# Nanobody replacements against TRM112-like protein

Target, multifunctional methyltransferase subunit TRM112-like protein: MKLLTHNLLSSHVRGVGSRGFPLRLQATEVRICPVEFNPNFVARMIPKVEWSAFLEAADNLRLIQVPKGPVEGYEENEEFLRTMHHLLLEVEVIEGTLQCPESGRMFPISRGIPNMLLSEEETES

Starting nanobody: QLQLVESGGGLVQAGGSMRLSCAASRNLIDISMGWHRQAPGKQRELVAKIFAYLTDYADSVKGRFTISRDNTKNTVYLQMNSLKVEDTAVYYCAAFDYATMQEYWGQGTQVTVSS

Predicted structure:
């Protein structure tokens, strides 16, 4: 799971109220997976980043050089865009969990894929 | 599981240079490496970290210290230039293995900067 995916998932769980955000990330395996740098894509994603969720996830993963928010003129700042590209797209959680802070519900991340679906067994139990 | 062996410490005059080395027992893929230091009577502080191509430095060493790594030798270096008496400390190599989420520390090496 990429941190961009975590950020999008955390941003879309808005219908439960402010207490459902961000999804708490706990990782047991993380890897760096190279992704081709696309500055236009990264620049377009910056306004859509929920920064508090991103910063909490980055802190949980003990990542370094984490920007606290968009810098002035960020569309033309290659260093910033490359840093955000690395953090959002190249850091991958392979194994771990996502936890709803409101319900305490745990969603597994397995082989890099978060399972956000309710199982029939979980629903009936 | 990950052993760290530090070397290169010793006595140096102020304004001098020194390079610390930290050899890891295996490759540094998915490993964050760093240097911390502890001066007598002070808390241990971060000096520098390296992960992938990103680096981070304490403000007190920016422009004077450079962290680098050689993945073919599984070794991380701290190049210390323009050394000051205040840089006197025990320097610790540290690693964080993202594949297991485990932290590892070296035994430390003494750096003494004399005026």
């Amino acid at each position: 799971m990429k941190l961009l995916t975590h950020n999008l998932l955390s941003s879309h769980v808005r219908g439960v109220g402010s207490r459902g955000f961000p999804l708490r990330l706990q990782a047991t395996e993380v890897r760096i997976c190279p992704v081709e740098f696309n500055p236009n894509f990264v620049a377009r994603m910056i306004p859509k980043v929920e920064w508090s969720a991103f910063l909490e996830a980055a802190d949980n993963l003990r990542l370094i050089q984490v920007p606290k928010g968009p810098v002035e003129g960020y569309e033309e700042n290659e260093e910033f865009l490359r840093t955000m590209h690395h953090l959002l797209l190249e850091v991958e959680v392979i194994e771990g969990t996502l936890q709803c802070p409101e319900s305490g519900r745990m969603f597994p991340i397995s082989r890099g894929i978060p399972n956000m679906l309710l199982s029939e067994e979980e629903t009936e139990s | 599981q990950l052993q760290l062996v530090e070397s290169g410490g010793g006595l140096v005059q102020a304004g001098g240079s020194m390079r610390l080395s930290c050899a890891a027992s295996r490759n540094l893929i998915d490993i964050s490496m760093g240097w911390h230091r502890q001066a007598p009577g002070k808390q241990r502080e971060l000096v520098a970290k390296i992960f992938a191509y990103l680096t981070d430095y304490a403000d007190s060493v920016k422009g004077r210290f450079t962290i680098s790594r050689d993945n073919t030798k599984n070794t991380v270096y701290l190049q210390m230039n323009s050394l000051k008496v205040e840089d006197t400390a025990v320097y610790y190599c540290a690693a964080f293995d993202y594949a297991t989420m485990q932290e590892y520390w070296g035994q430390g090496t003494q750096v003494t900067v004399s005026s």

The site spans target strand residues A27 to I32, a loop from R62 to Q65, and helical residues including L61, R82 and H86. The nanobody's CDR1 meets the strand, CDR2 mainly covers the loop and the H86 helix, and CDR3 reaches across strand and loop.

Every structure and binding outcome here is computed rather than measured. Numbering is sequential along each chain, and residues are the nanobody's unless marked as the target's. Each design is compared with the template, the best sequence so far, initially the starting nanobody.

## Y53L/T55V/Y98N

Y53L/T55V/Y98N gives a large predicted loss, with no reliable pose. In the template, Y53 hydrogen-bonds to the target's R82 backbone, and Y98 packs against target V30, L61 and L63. Leucine lacks the hydroxyl, and asparagine probably covers that hydrophobic patch poorly.

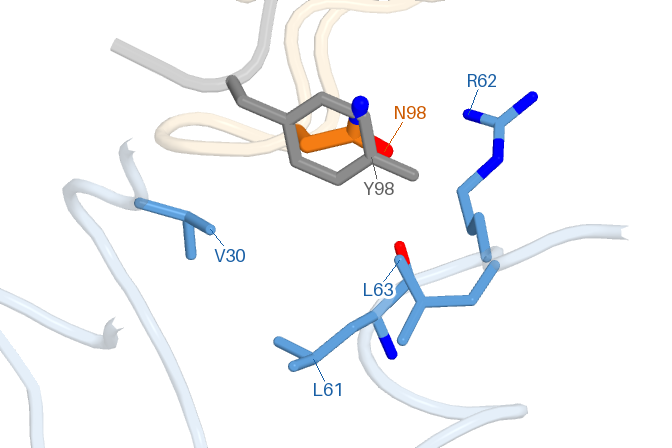
Y98N overlaid on the template pose near target V30, L61 and L63, with the old side chain gray, the new orange and target residues blue. The close-ups each come from a single predicted structure, whose polar contacts are dashed; the discussion ignores those that don't recur across predictions.

## F51R/Y98W

With F51R/Y98W, the modelled interaction gets much weaker and placement is uncertain. Arginine brings charge to where F51 meets hydrophobic target I32, L63 and I64, while tryptophan may be too bulky.

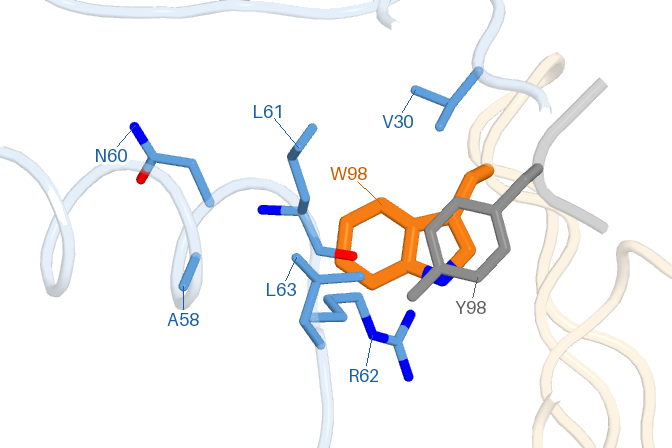
Y98W on the template pose, near target V30 and L61 to L63.

## I50L/Y53E/F96P

The predicted effect of I50L/Y53E/F96P is strongly negative. No dependable pose emerges, possibly because the rings resting against target H86 (Y53) and target R62 (F96) both disappear. Proline may also distort CDR3.

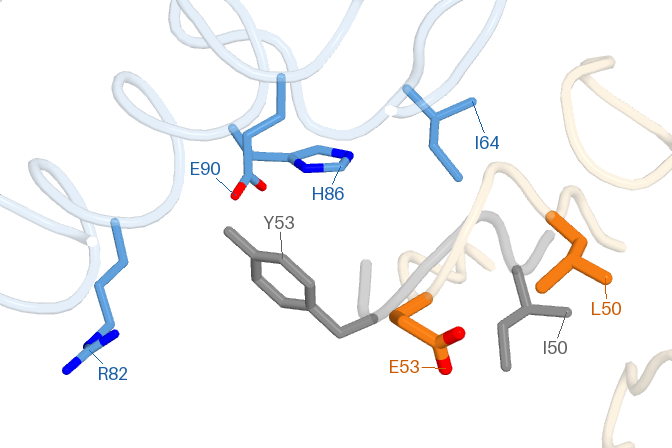
Y53E and I50L with target I64, R82, H86 and E90.

## L54Q/D56L/A99K

L54Q/D56L/A99K brings a large predicted loss and an unresolved pose. D56 and A99 only graze the target, whereas L54 lies against target I64, Q65 and H86, making polar glutamine a plausible but unisolated cause.

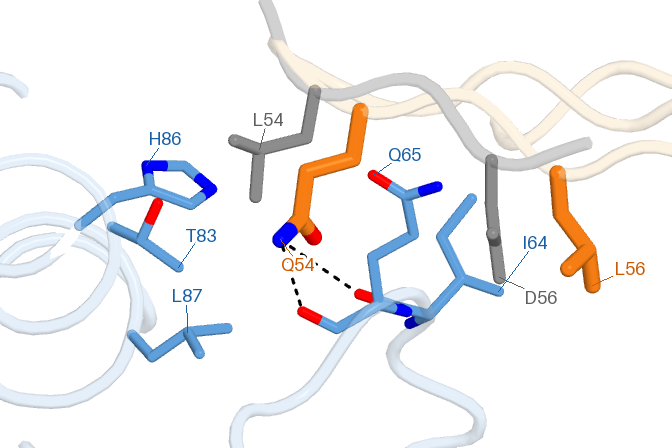
L54Q and D56L near target I64, Q65 and H86.

## D30I/Y98M/A99F

D30I/Y98M/A99F makes the modelled interaction far weaker, leaving no trustworthy contacts. Isoleucine's side chain cannot reproduce D30's hydrogen bond to the target I32 backbone, and methionine lacks the hydroxyl Y98 offers the backbone of target L61 and R62.

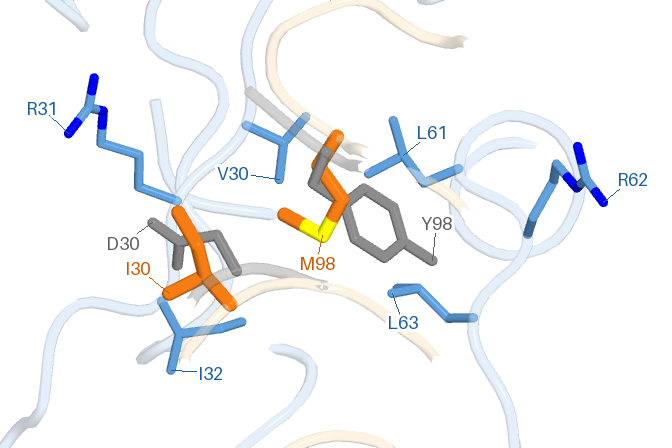
Y98M and D30I on the template pose, beside target V30 to I32 and L61 to L63.

## Y98L/E103W

For Y98L/E103W, the predicted loss is large. The nanobody cannot be placed confidently, perhaps because it gives up both the Y98 ring and E103's salt bridge to target R62.

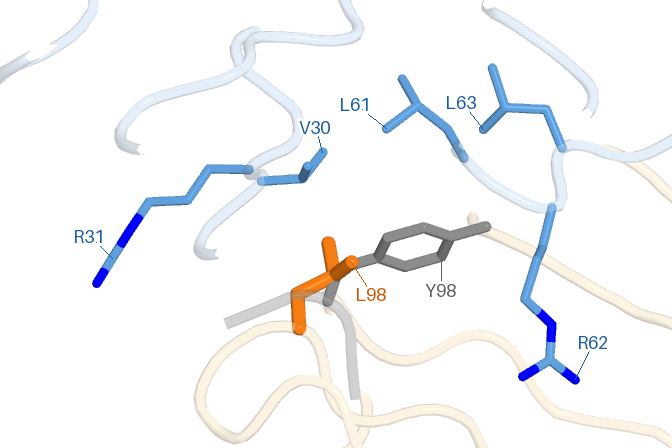
Y98L on the template pose, near target V30, L61 and R62.

## A52L/E103R

A52L/E103R has a strongly negative predicted effect, with no settled pose. Arginine may repel target R62, which E103 attracts. Leucine also adds bulk where A52 just brushes target H86.

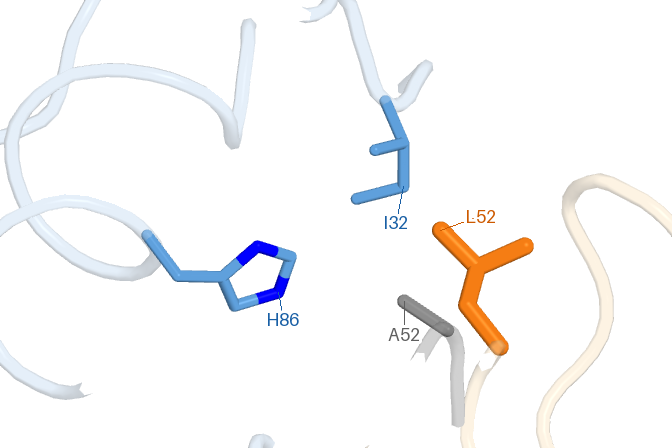
A52L on the template pose, with target I32 and H86.

## D56T/F96E

The modelled interaction gets much weaker with D56T/F96E, and the pose is unreliable. Glutamate could in principle pair with target R62, but charge may be a poor substitute for F96's flat packing surface. D56T's share is unknown.

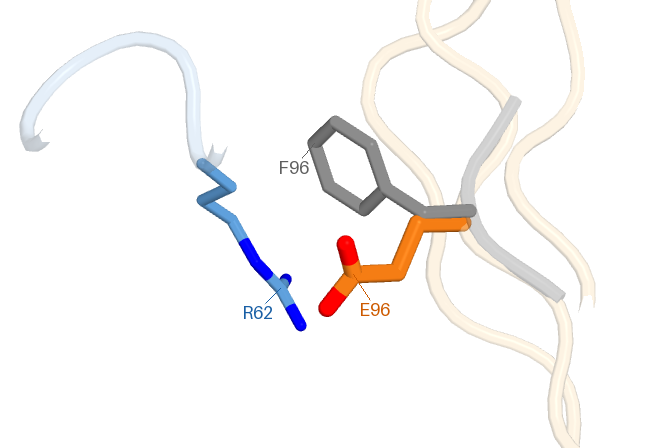
F96E on the template pose, beside target R62.

## I50L/M101P

I50L/M101P produces a predicted loss. Position 50 still skims target I64, but proline gives up M101's packing against target A27 and T28. Y98 loses its hydrogen bonds to target V30 and R62, suggesting a shifted CDR3. New packing, A52 on target I32 and Y98 on target T28, apparently does not compensate.

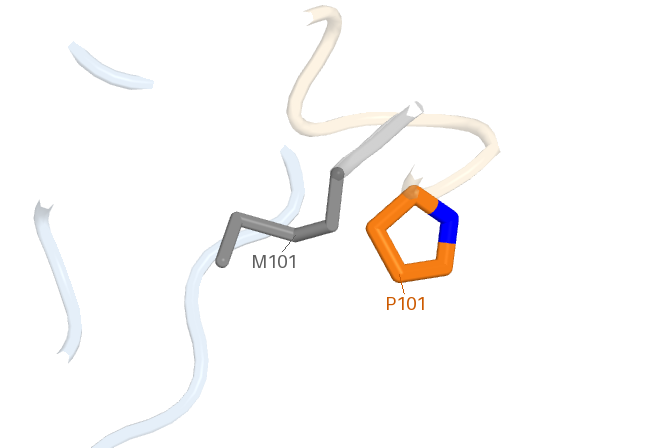
M101P, with the template overlaid on the new pose.

## D30P/F51P/A99Y

A large predicted loss follows D30P/F51P/A99Y, and no clear pose remains. The prolines replace side chains that both contact target I32, and may also bend CDR1 and CDR2 out of shape.

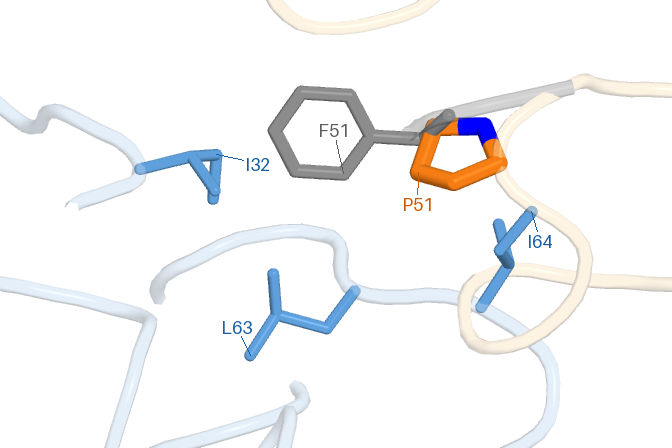
F51P on the template pose, near target I32, L63 and I64.

## A52I/L54F/A99H

The predicted effect of A52I/L54F/A99H is about neutral, so the template stays. I52 reaches target I32, F54 adds target T83 to leucine's contacts, and H99 remains peripheral. M101 gains target V30, but F51 leaves target L63 and Y53 stops packing against target H86, so the changes may cancel.

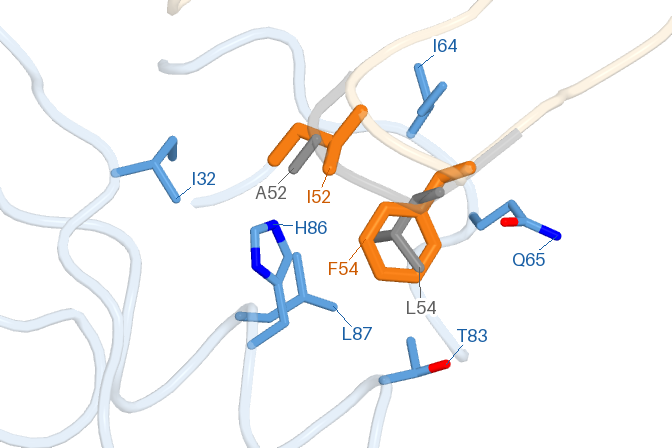
L54F and A52I near target I32, I64, T83 and H86.

## F51L/Y53M

F51L/Y53M yields a large predicted gain and becomes the template. L51 keeps target I64 but releases target I32 and L63. M53 trades the hydrogen bond to target R82 for packing and stays against target H86. These contacts do not readily explain the gain; smaller or more flexible side chains may let CDR2 seat more easily.

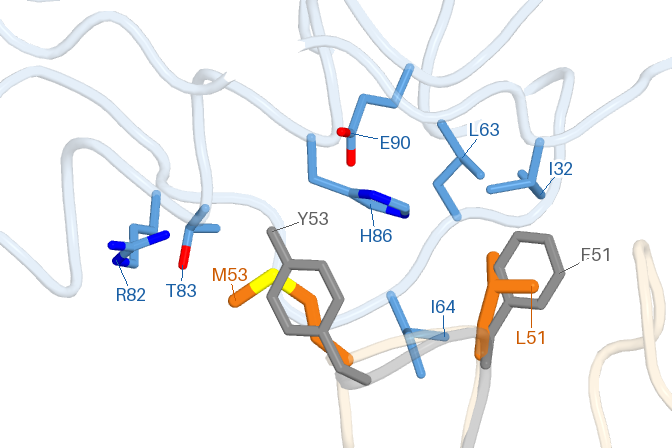
F51L and Y53M near target I32, I64, R82 and H86.

## L51G/T55I/Y98L

L51G/T55I/Y98L leaves the modelled interaction far weaker and the pose undetermined. Glycine removes the side chain touching target I64, and Y98's ring goes again. T55 bonds to target Q65 through its backbone, which isoleucine could in principle preserve.

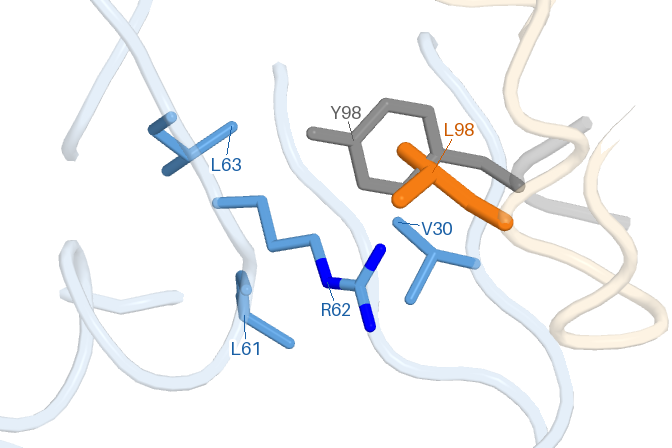
Y98L on the template pose, with target V30 and L61 to L63.

## L28I/S32I/M53Y

The predicted effect of L28I/S32I/M53Y is positive, and all three replacements carry forward. Nanobody I32 packs against target R62, where serine has no steady contact, while I28 makes none. Y53 restores the hydrogen bond to target R82, and L51 and Y98 gain target I32. The added hydrophobic packing may outweigh two lost template contacts: D30's salt bridge to target R31 and Y98's hydrogen bond to target R62.

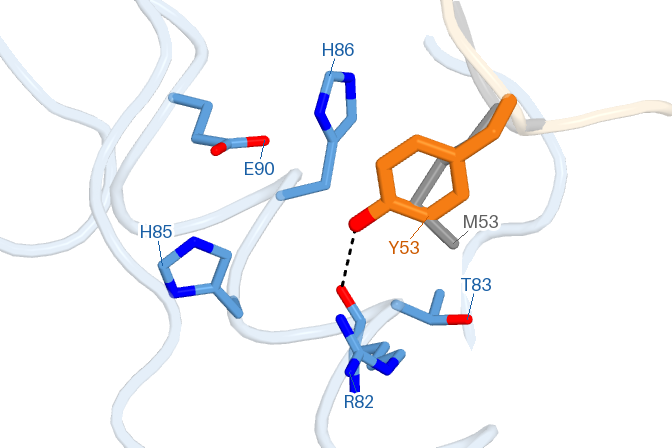
M53Y near target R82, T83 and H86.

## K49M/L51M/Y98V

K49M/L51M/Y98V results in a large predicted loss, without a credible pose. K49 and L51 both rest on target I64, so that packing may suffer. Valine is probably too short to span target V30, I32 and L61 as Y98 does.

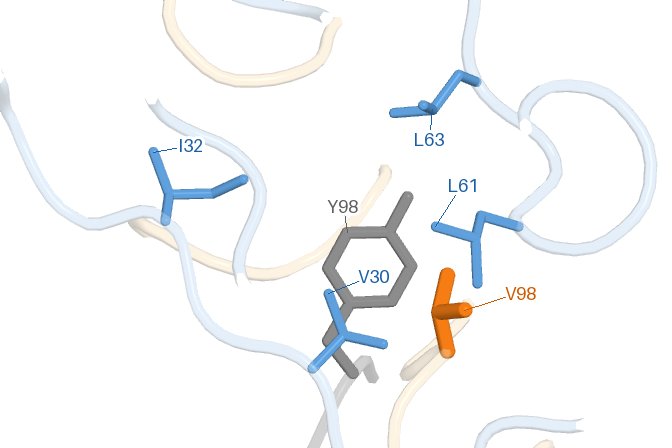
Y98V on the template pose, near target V30, I32 and L61.

## I32T/D56S/A99G

With I32T/D56S/A99G, the predicted effect is strongly negative. T32 no longer packs against target R62, and S56 loses D56's packing on target I64 and hydrogen bond to target Q65. Glycine may loosen CDR3, where Y98 leaves target I32 and M101 leaves target V30. Regained contacts with target R31, L61 and R62 appear insufficient.

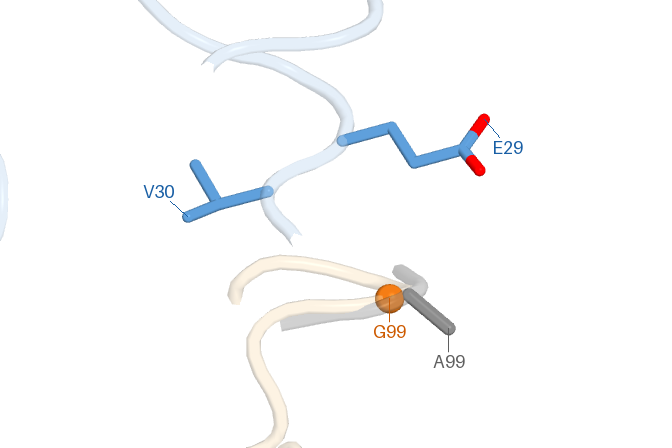
A99G beside target E29 and V30.

## L54S/T55M/Y98K

The predicted loss from L54S/T55M/Y98K is large, and placement is doubtful. Serine is unlikely to fill L54's space among target I64, Q65, T83, H86 and L87, while lysine brings charge to a hydrophobic patch.

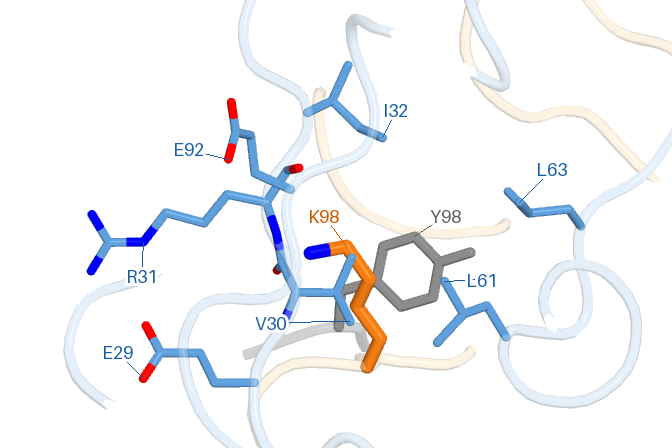
Y98K on the template pose, near target V30, I32, L61 and L63.

## I29F/L54H

I29F/L54H makes the modelled interaction much weaker. F29 gains packing on target I32 and H54 hydrogen-bonds to target Q65, but leucine's contacts with target T83 and L87 vanish. So do D56's bond to target Q65 and M101's packing on target V30. Histidine may be too polar here, though I29F could contribute.

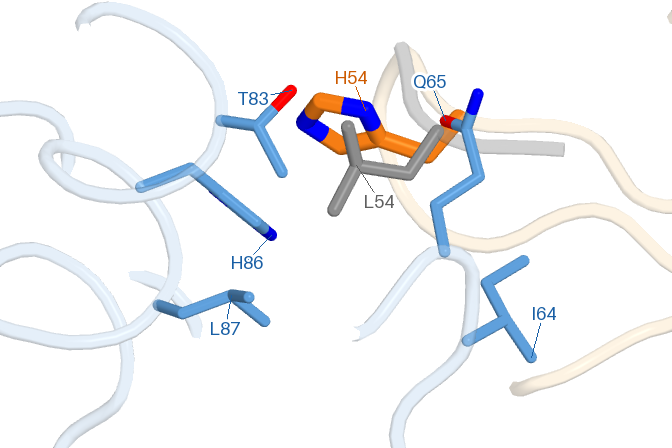
L54H among target I64, Q65, T83, H86 and L87.

## The resulting nanobody

The best design overall is L28I/S32I/F51L, a large predicted gain over the start, with a confidently modelled interface.

Final sequence: QLQLVESGGGLVQAGGSMRLSCAASRNIIDIIMGWHRQAPGKQRELVAKILAYLTDYADSVKGRFTISRDNTKNTVYLQMNSLKVEDTAVYYCAAFDYATMQEYWGQGTQVTVSS

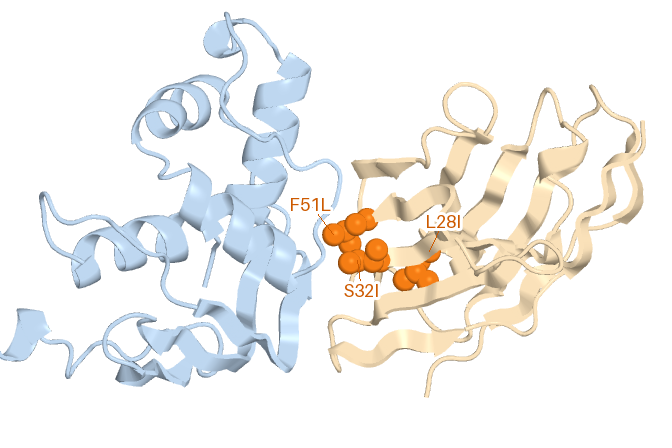
The final complex, with the target pale blue, the nanobody pale orange and side chains that differ from the start as orange spheres.

## What this target wants

The predictions favor hydrophobic packing supported by hydrogen bonds to the target backbone. In CDR3, Y98 pairs backbones with target V30, covers target V30 and I32, and bonds to target L61. Every design replacing it shows a large predicted loss, though always alongside other replacements. F96 and the nanobody's aliphatic I32 pack against target R62, while M101 lies along the strand.

In CDR2, they favor leucine at 51, tyrosine or methionine at 53, and a hydrophobic residue at 54, where phenylalanine appears tolerated in place of leucine. K49 packs against target I64, T55 and D56 bond to target Q65, and CDR1's D30 bonds to target I32.

The combined replacements suggest avoiding polar residues at 54, prolines at contact positions, charge at 51, 96 or 98, and arginine or tryptophan in place of E103.